# Exploring a minibinder's interface with an ImmA/IrrE family metallo-endopeptidase

The target was an ImmA/IrrE family metallo-endopeptidase from an Acidobacteriota bacterium, possibly a single domain of it. Its site combined hydrophobic side chains on strands, helices and loops with accessible backbone and several glutamates.

Target sequence: MALSDPDSIHFDPLPPAGEKWRSFERKAIKLRKFAGLDQSRPLDPYQLAELIRIKVVSLKDLNGLSEESRLHLSGSDNWSGGVTELLPDGTRIVIINDRHSRRRNAVTLMEEICHSILGHKPSIISQTNGRTYDRQIEEEAYSVGAAALVPYQALAEKLAKHETVKSIAGFFGVSVHLIEYRMRVLGLWKYDI

Starting binder, 63 residues: MKFSKEEYKKAVFKAMNVLRARYGFSEKTIKAFGEIILQVMGKEYTKEEIKEIIDEWDKKSKQ

Modelled complex:
Amino acid sequence: MALSDPDSIHFDPLPPAGEKWRSFERKAIKLRKFAGLDQSRPLDPYQLAELIRIKVVSLKDLNGLSEESRLHLSGSDNWSGGVTELLPDGTRIVIINDRHSRRRNAVTLMEEICHSILGHKPSIISQTNGRTYDRQIEEEAYSVGAAALVPYQALAEKLAKHETVKSIAGFFGVSVHLIEYRMRVLGLWKYDI
Amino acid sequence: MKFSKEEYKKAVFKAMNVLRARYGFSEKTIKAFGEIILQVMGKEYTKEEIKEIIDEWDKKSKQ
Repeated sequence: MALSDPDSIHFDPLPPAGEKWRSFERKAIKLRKFAGLDQSRPLDPYQLAELIRIKVVSLKDLNGLSEESRLHLSGSDNWSGGVTELLPDGTRIVIINDRHSRRRNAVTLMEEICHSILGHKPSIISQTNGRTYDRQIEEEAYSVGAAALVPYQALAEKLAKHETVKSIAGFFGVSVHLIEYRMRVLGLWKYDI
Repeated sequence: MKFSKEEYKKAVFKAMNVLRARYGFSEKTIKAFGEIILQVMGKEYTKEEIKEIIDEWDKKSKQ
């Protein structure tokens, strides 16, 4: 309907993309709706984590970490985060790396939230297909998380109103690189709608 | 408290193994995460108890 009227641009909540990307978007829309957000409001992964009983832990918040462990974790930036399975007290724990910026950690946290809510279980990586299975799980977590942070409909509408990538990134509280990623995978890169 | 220290210990070992399997972290990183999980779960563990629990995981992981 919207595409049949050149003077009335309307964007579907789902992108005009393959079923994989539409599925990721559906999951992101459900997650945002659970968080009480419509497509036009920024999602804060830290607030979402609280809603779903995820305890977000960073090195600066810990008083009882051994000196050896603190030196080890703080001396490396080659880890970004990890989420536990459900623990006996009904919570999950996400551990984030203090060496990373708040915006980088927000994306990491969003990925870990998505691993939790999508039921991604660590699998024993098969030598035959291990990397392929691992890649699919990581792609889903990242892609659903990115869609939850930057919904297709809101992104397309803002681009059609000629908002800059920098302004859009500021509005959603994400990096320009994340906005560019969303534009690329959704085919919005060249749209001036 | 609803769960014993032994039940929490088993849960922490599972969480450490899951983190290792999913992320491929080094043993030092996984041990550090185990310390964090024990501290955050609200069980009252001394630093000595935490070290003993982590050492037990380490020995079992090298069978």

The binder's first helix lay along target G82 to P88, and its second ran from target H72 past L65 to I93. All structures and binding outcomes here were computed, not measured. Each candidate was built on the baseline, the best design so far, and replacements always refer to the binder.

## 1. F3L+L19V

Predicted binding was reduced after F3L+L19V. In the opening loop, leucine kept phenylalanine's contact with target P88. In the first helix, the shorter valine left target G82 and V83 for T84, while binder F33 lost target L73. The thinner packing may explain the decline, and the starting design remained the baseline.

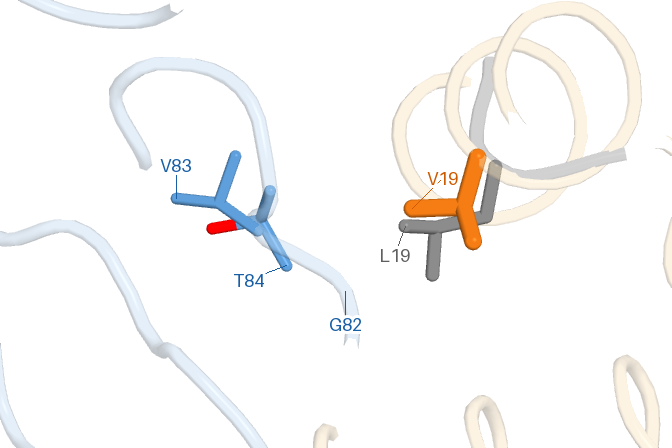
L19V beside target G82, V83 and T84, with the old side chain gray, the new one orange and target residues blue. In every panel, a dashed line is a polar contact in that particular model; the text counts only contacts that most of the models share.

## 2. A15S+F25Y

Against the baseline, A15S+F25Y raised predicted affinity. Each replacement added a hydroxyl. In the first helix, S15 retained alanine's packing on target T84 and hydrogen-bonded to the E85 backbone. In the loop between the helices, phenylalanine had only grazed target W79 and G81, whereas Y25 packed on W79 and hydrogen-bonded to the G81 backbone.

Satisfying these backbone groups plausibly outweighed the loss of binder Y23's bond to the target V83 backbone. Neither replacement was tested alone, and both were carried forward.

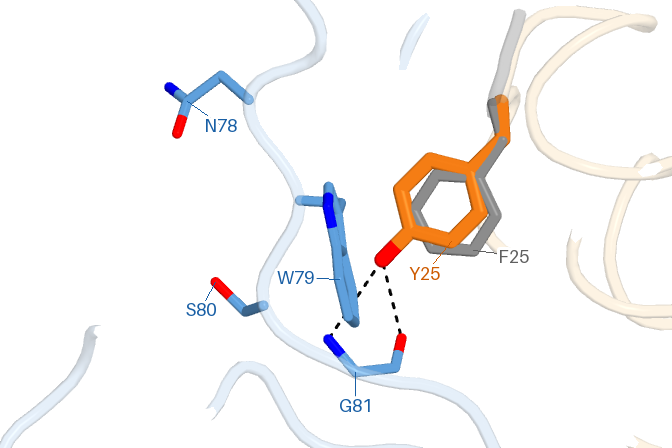
F25Y beside target N78, W79, S80 and G81.

## 3. A11G+A21L

Swapping in A11G+A21L gave a weaker predicted binder. In the first helix, glycine gave up alanine's packing on target P88. L21 kept contact with target P122 and added a backbone-to-backbone hydrogen bond with T132. Glycine's flexibility and missing methyl group may have cost more than this supplied, and the pair was dropped.

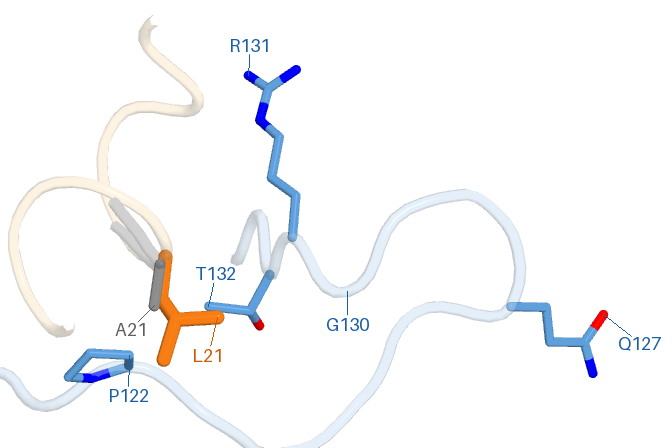
A21L beside target P122, Q127, G130, R131 and T132.

## 4. E7Q+Y8T

In predicted binding, E7Q+Y8T was neither a gain nor a loss. Early in the first helix, E7 had brushed target P88 and Y8 had packed against it. Neither new residue held a steady contact, although binder F3 gained target D89. Y8's packing therefore seemed dispensable, and the baseline stood.

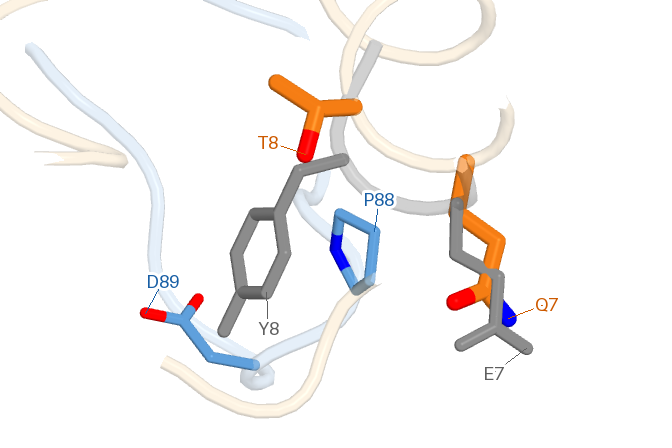
Y8T and E7Q near target P88 and D89.

## 5. Q39L+V40A

Predicted binding improved after Q39L+V40A, in the second helix. Glutamine had packed on target G64 and hydrogen-bonded to its backbone, whereas L39 packed on both G64 and L65. Valine had packed on target K55, V57 and I93. The smaller A40 kept I93, and its backbone hydrogen-bonded to K55.

Leucine probably suited the nonpolar L65, while alanine may have let the helix settle against the target's strands. Both joined the baseline, their separate contributions unknown.

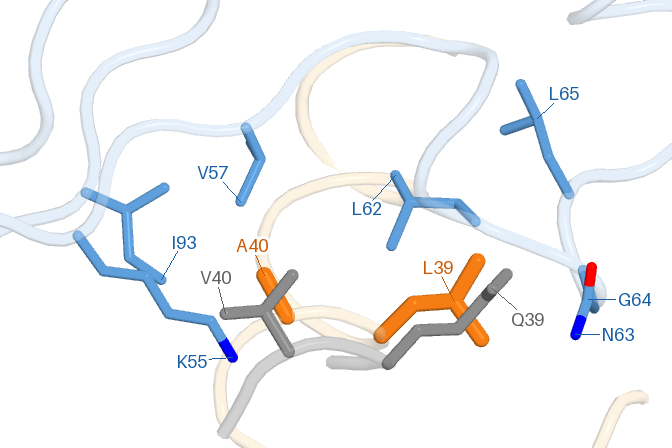
V40A and Q39L beside target K55, V57, L62 to L65 and I93.

## 6. F3Y+A21N

Relative to the new baseline, F3Y+A21N lowered predicted affinity. Y3 kept the packing on target P88 and added a hydrogen bond to its backbone. Position 21 stayed peripheral, trading a faint touch on target Y133 for others on S123 and D134. The contacts did not explain the decline, though asparagine generally favors helices less than alanine does. Neither replacement was kept.

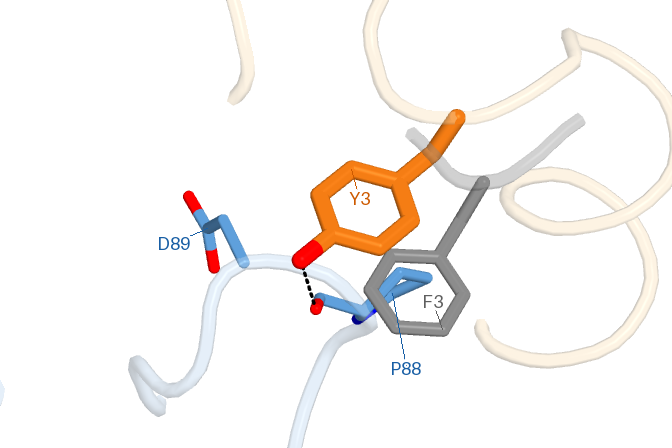
F3Y beside target P88 and D89.

## 7. L19W+Y25H

With L19W+Y25H swapped in, the binder was predicted to be weaker. Tryptophan extended leucine's packing from target G82 to V83 and T84, and hydrogen-bonded to the V83 backbone. Histidine, however, only grazed target R131, abandoning tyrosine's packing on W79 and its bonds to the S80 and G81 backbone. Losing that anchor was a plausible cause, although tryptophan's bulk could also have mattered. The baseline stayed.

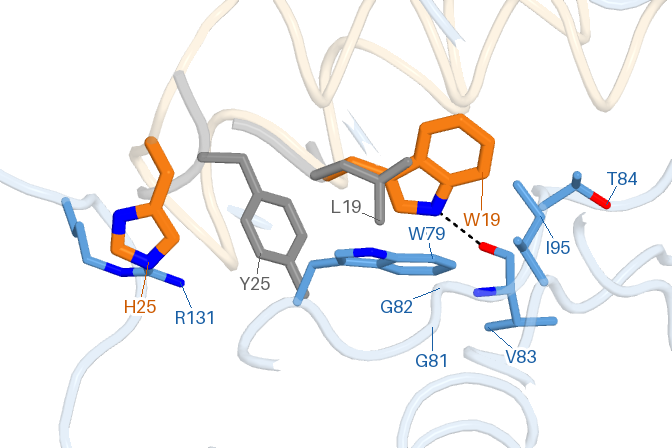
L19W and Y25H among target W79, G81 to T84, I95 and R131.

## 8. Y8H+L39M

For predicted binding, Y8H+L39M was a step backward. Histidine still packed on target P88, and methionine added target L62 to leucine's G64 and L65 contacts. Binder I36, though, lost target L65. The longer, more flexible methionine may have disturbed its neighbor, and the pair was set aside.

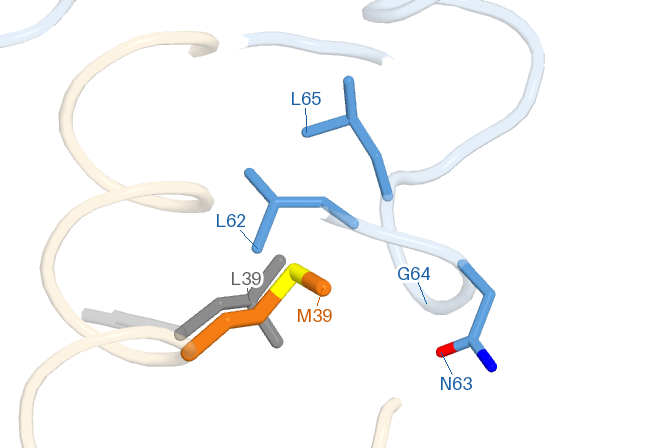
L39M beside target L62, N63, G64 and L65.

## 9. R22E+Y23V

Predicted binding fell after R22E+Y23V, at the end of the first helix. Arginine had packed on target H115 and formed a salt bridge with E138, while tyrosine had hydrogen-bonded to target E112. Glutamate merely brushed target P122, and valine made no steady contact. This acidic patch probably disfavored both an added negative charge and the loss of hydrogen-bond donors. R22 and Y23 were retained.

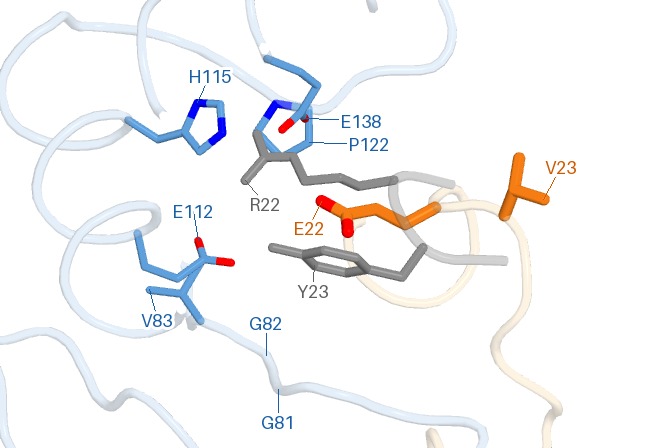
R22E and Y23V near target G81 to V83, E112, H115, P122 and E138.

## 10. Y8L+A21L

Y8L+A21L kept predicted affinity at about the baseline level. L8 packed on target P88 as tyrosine had, and L21 packed on target P122 where alanine had only grazed Y133. Gains elsewhere on target L87 and D89 may have offset losses on K55, L65 and I93. The pair was not adopted, but its tolerance of A21L pointed toward glycine as the liability in candidate 3.

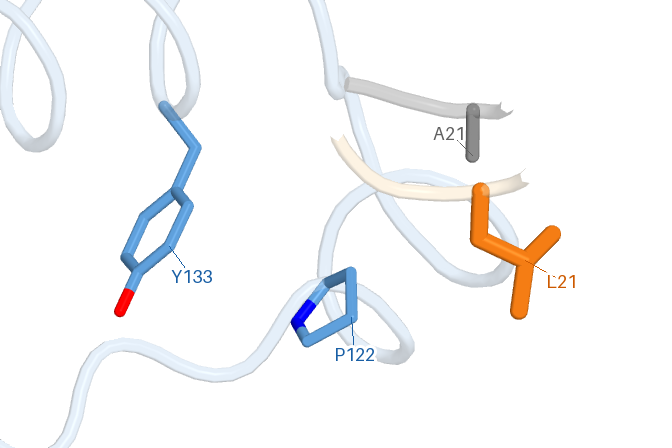
A21L beside target P122 and Y133.

## 11. Y25M+A32S

Introducing Y25M+A32S left a weaker predicted binder. Methionine barely reached target G81, losing tyrosine's W79 packing and backbone hydrogen bonds. In the second helix, S32 kept alanine's contacts with target S69 and L73 and added a hydrogen bond to S69. As in candidate 7, a new bond elsewhere apparently could not make up for Y25. The baseline was unchanged.

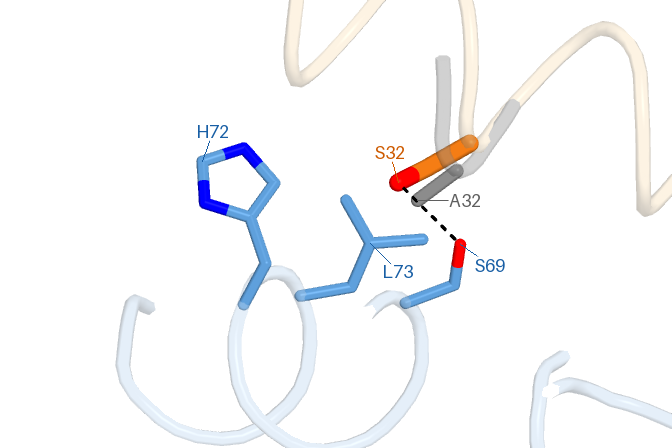
A32S beside target S69, H72 and L73.

## 12. V18I+L39Q

In terms of predicted binding, V18I+L39Q was a setback. In the first helix, isoleucine added target P122 to valine's E85 contact. Restoring Q39 recovered the bond to the target G64 backbone and touched L62 but gave up L65, while binder A40 lost target I93. This was consistent with leucine being useful at 39, although V18I could have shared the blame. Both were discarded.

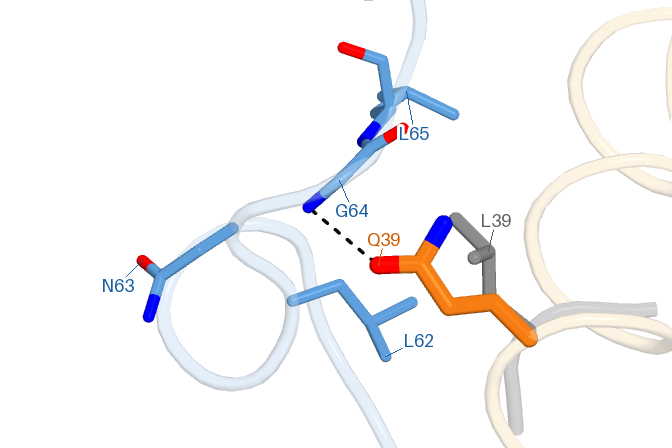
L39Q beside target L62, N63, G64 and L65.

## 13. F3L+K14L

Predicted binding was essentially unchanged after F3L+K14L. L3 lost steady contact with target P88, while L14, in the first helix, packed on target E85 as lysine had. Neither the ring nor the positive charge seemed essential, which made L19V the likelier liability in candidate 1. The baseline stood.

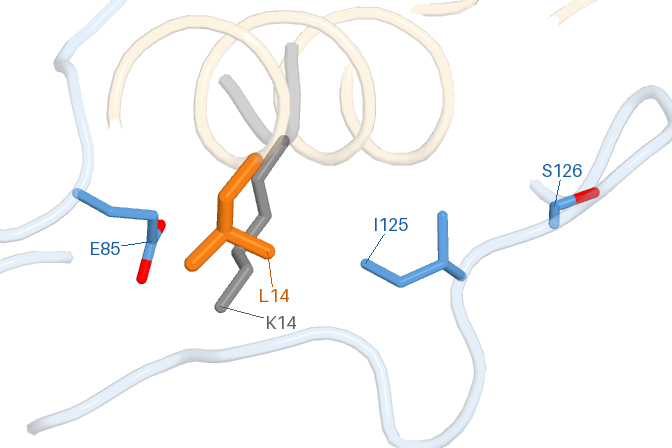
K14L near target E85, I125 and S126.

## 14. F3Y+A32Y

Compared with the baseline, F3Y+A32Y lowered predicted affinity. Y3 still packed on target P88. Y32 added target E68 and H72 to alanine's S69 and L73 contacts, but binder I36 lost target L65. The large ring may have crowded the meeting of two helices, although F3Y had also appeared in an earlier decline. Neither was carried forward.

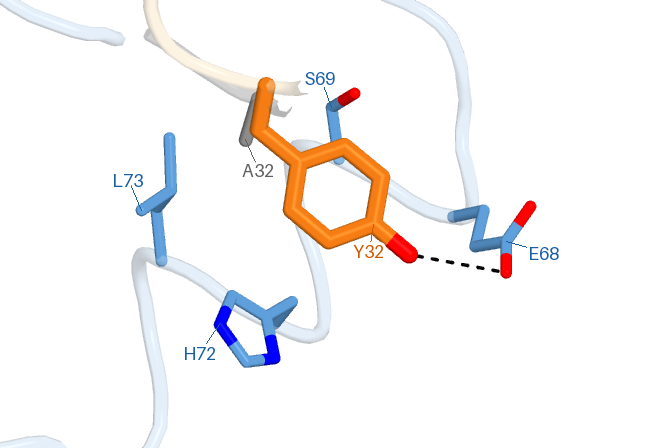
A32Y beside target E68, S69, H72 and L73.

## 15. I37T+A40I

Swapping in I37T+A40I produced a far weaker predicted binder. In the second helix, threonine shifted position 37 from target T84 to L87. I40 packed on target K55, V57 and L62 as well as I93, but lost alanine's backbone bond to K55. Extra bulk at 40 fitted poorly if the helix needed a close approach, as candidate 5 had suggested, and a more polar 37 may also have hurt. The baseline was kept.

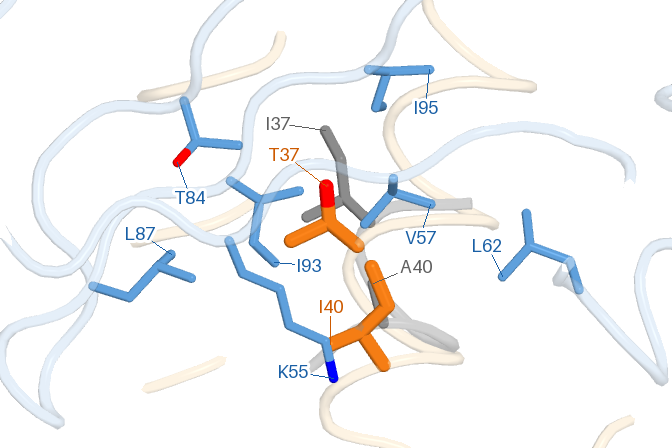
A40I and I37T among target K55, V57, L62, T84, L87, I93 and I95.

## 16. V18I+E35Y

For predicted binding, V18I+E35Y was a large step backward. I18 again added target P122. In the second helix, E35 had packed on target L65 and hydrogen-bonded to S69 and to both the side chain and backbone of S66. Tyrosine packed on L65 and S66 but made none of those bonds. Since V18I had accompanied a smaller decline in candidate 12, losing this network was the likelier main cause. The pair was rejected.

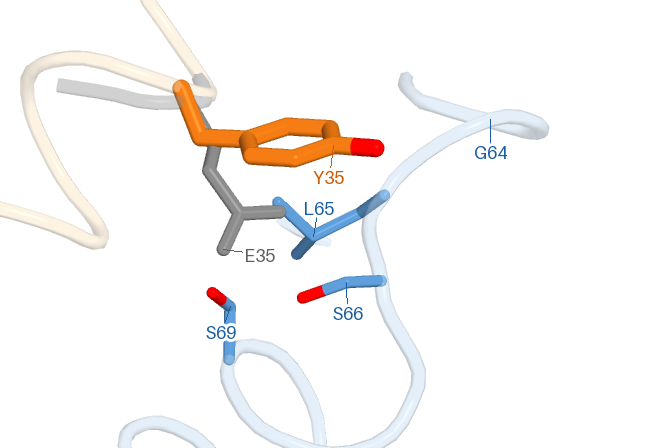
E35Y beside target G64, L65, S66 and S69.

## What this target wants from a binder

The best design was candidate 5, carrying A15S+F25Y+Q39L+V40A. Its predicted binding was far better than the starting design's, and its interface was modelled with confidence.

Final binder: MKFSKEEYKKAVFKSMNVLRARYGYSEKTIKAFGEIILLAMGKEYTKEEIKEIIDEWDKKSKQ

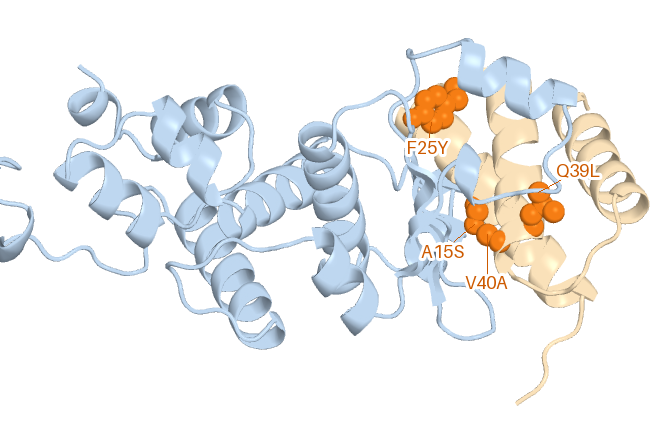
The final complex, with the target pale blue, the binder pale orange and side chains that differed from the start as orange spheres.

The predictions favored precisely placed polar groups: binder S15 at the target E85 backbone, Y25 against W79 and the S80 and G81 backbone, R22 and Y23 facing E138 and E112, and E35 at S66 and S69. Around these, they favored leucines at binder 19 and 39, isoleucine at 37 and small alanines at 32 and 40. These preferences were all inferred from paired replacements. Binder F33 and I36 supplied hydrophobic packing and T29 bonded to target H72, but none was varied.

Binder positions 3, 7, 8, 14 and 21 tolerated some changes without predicted gain. The predictions argued against glycine at 11, bulk at 32 or 40, and removing the polar anchors, especially E35. Larger side chains often touched more of the target without improving predicted binding.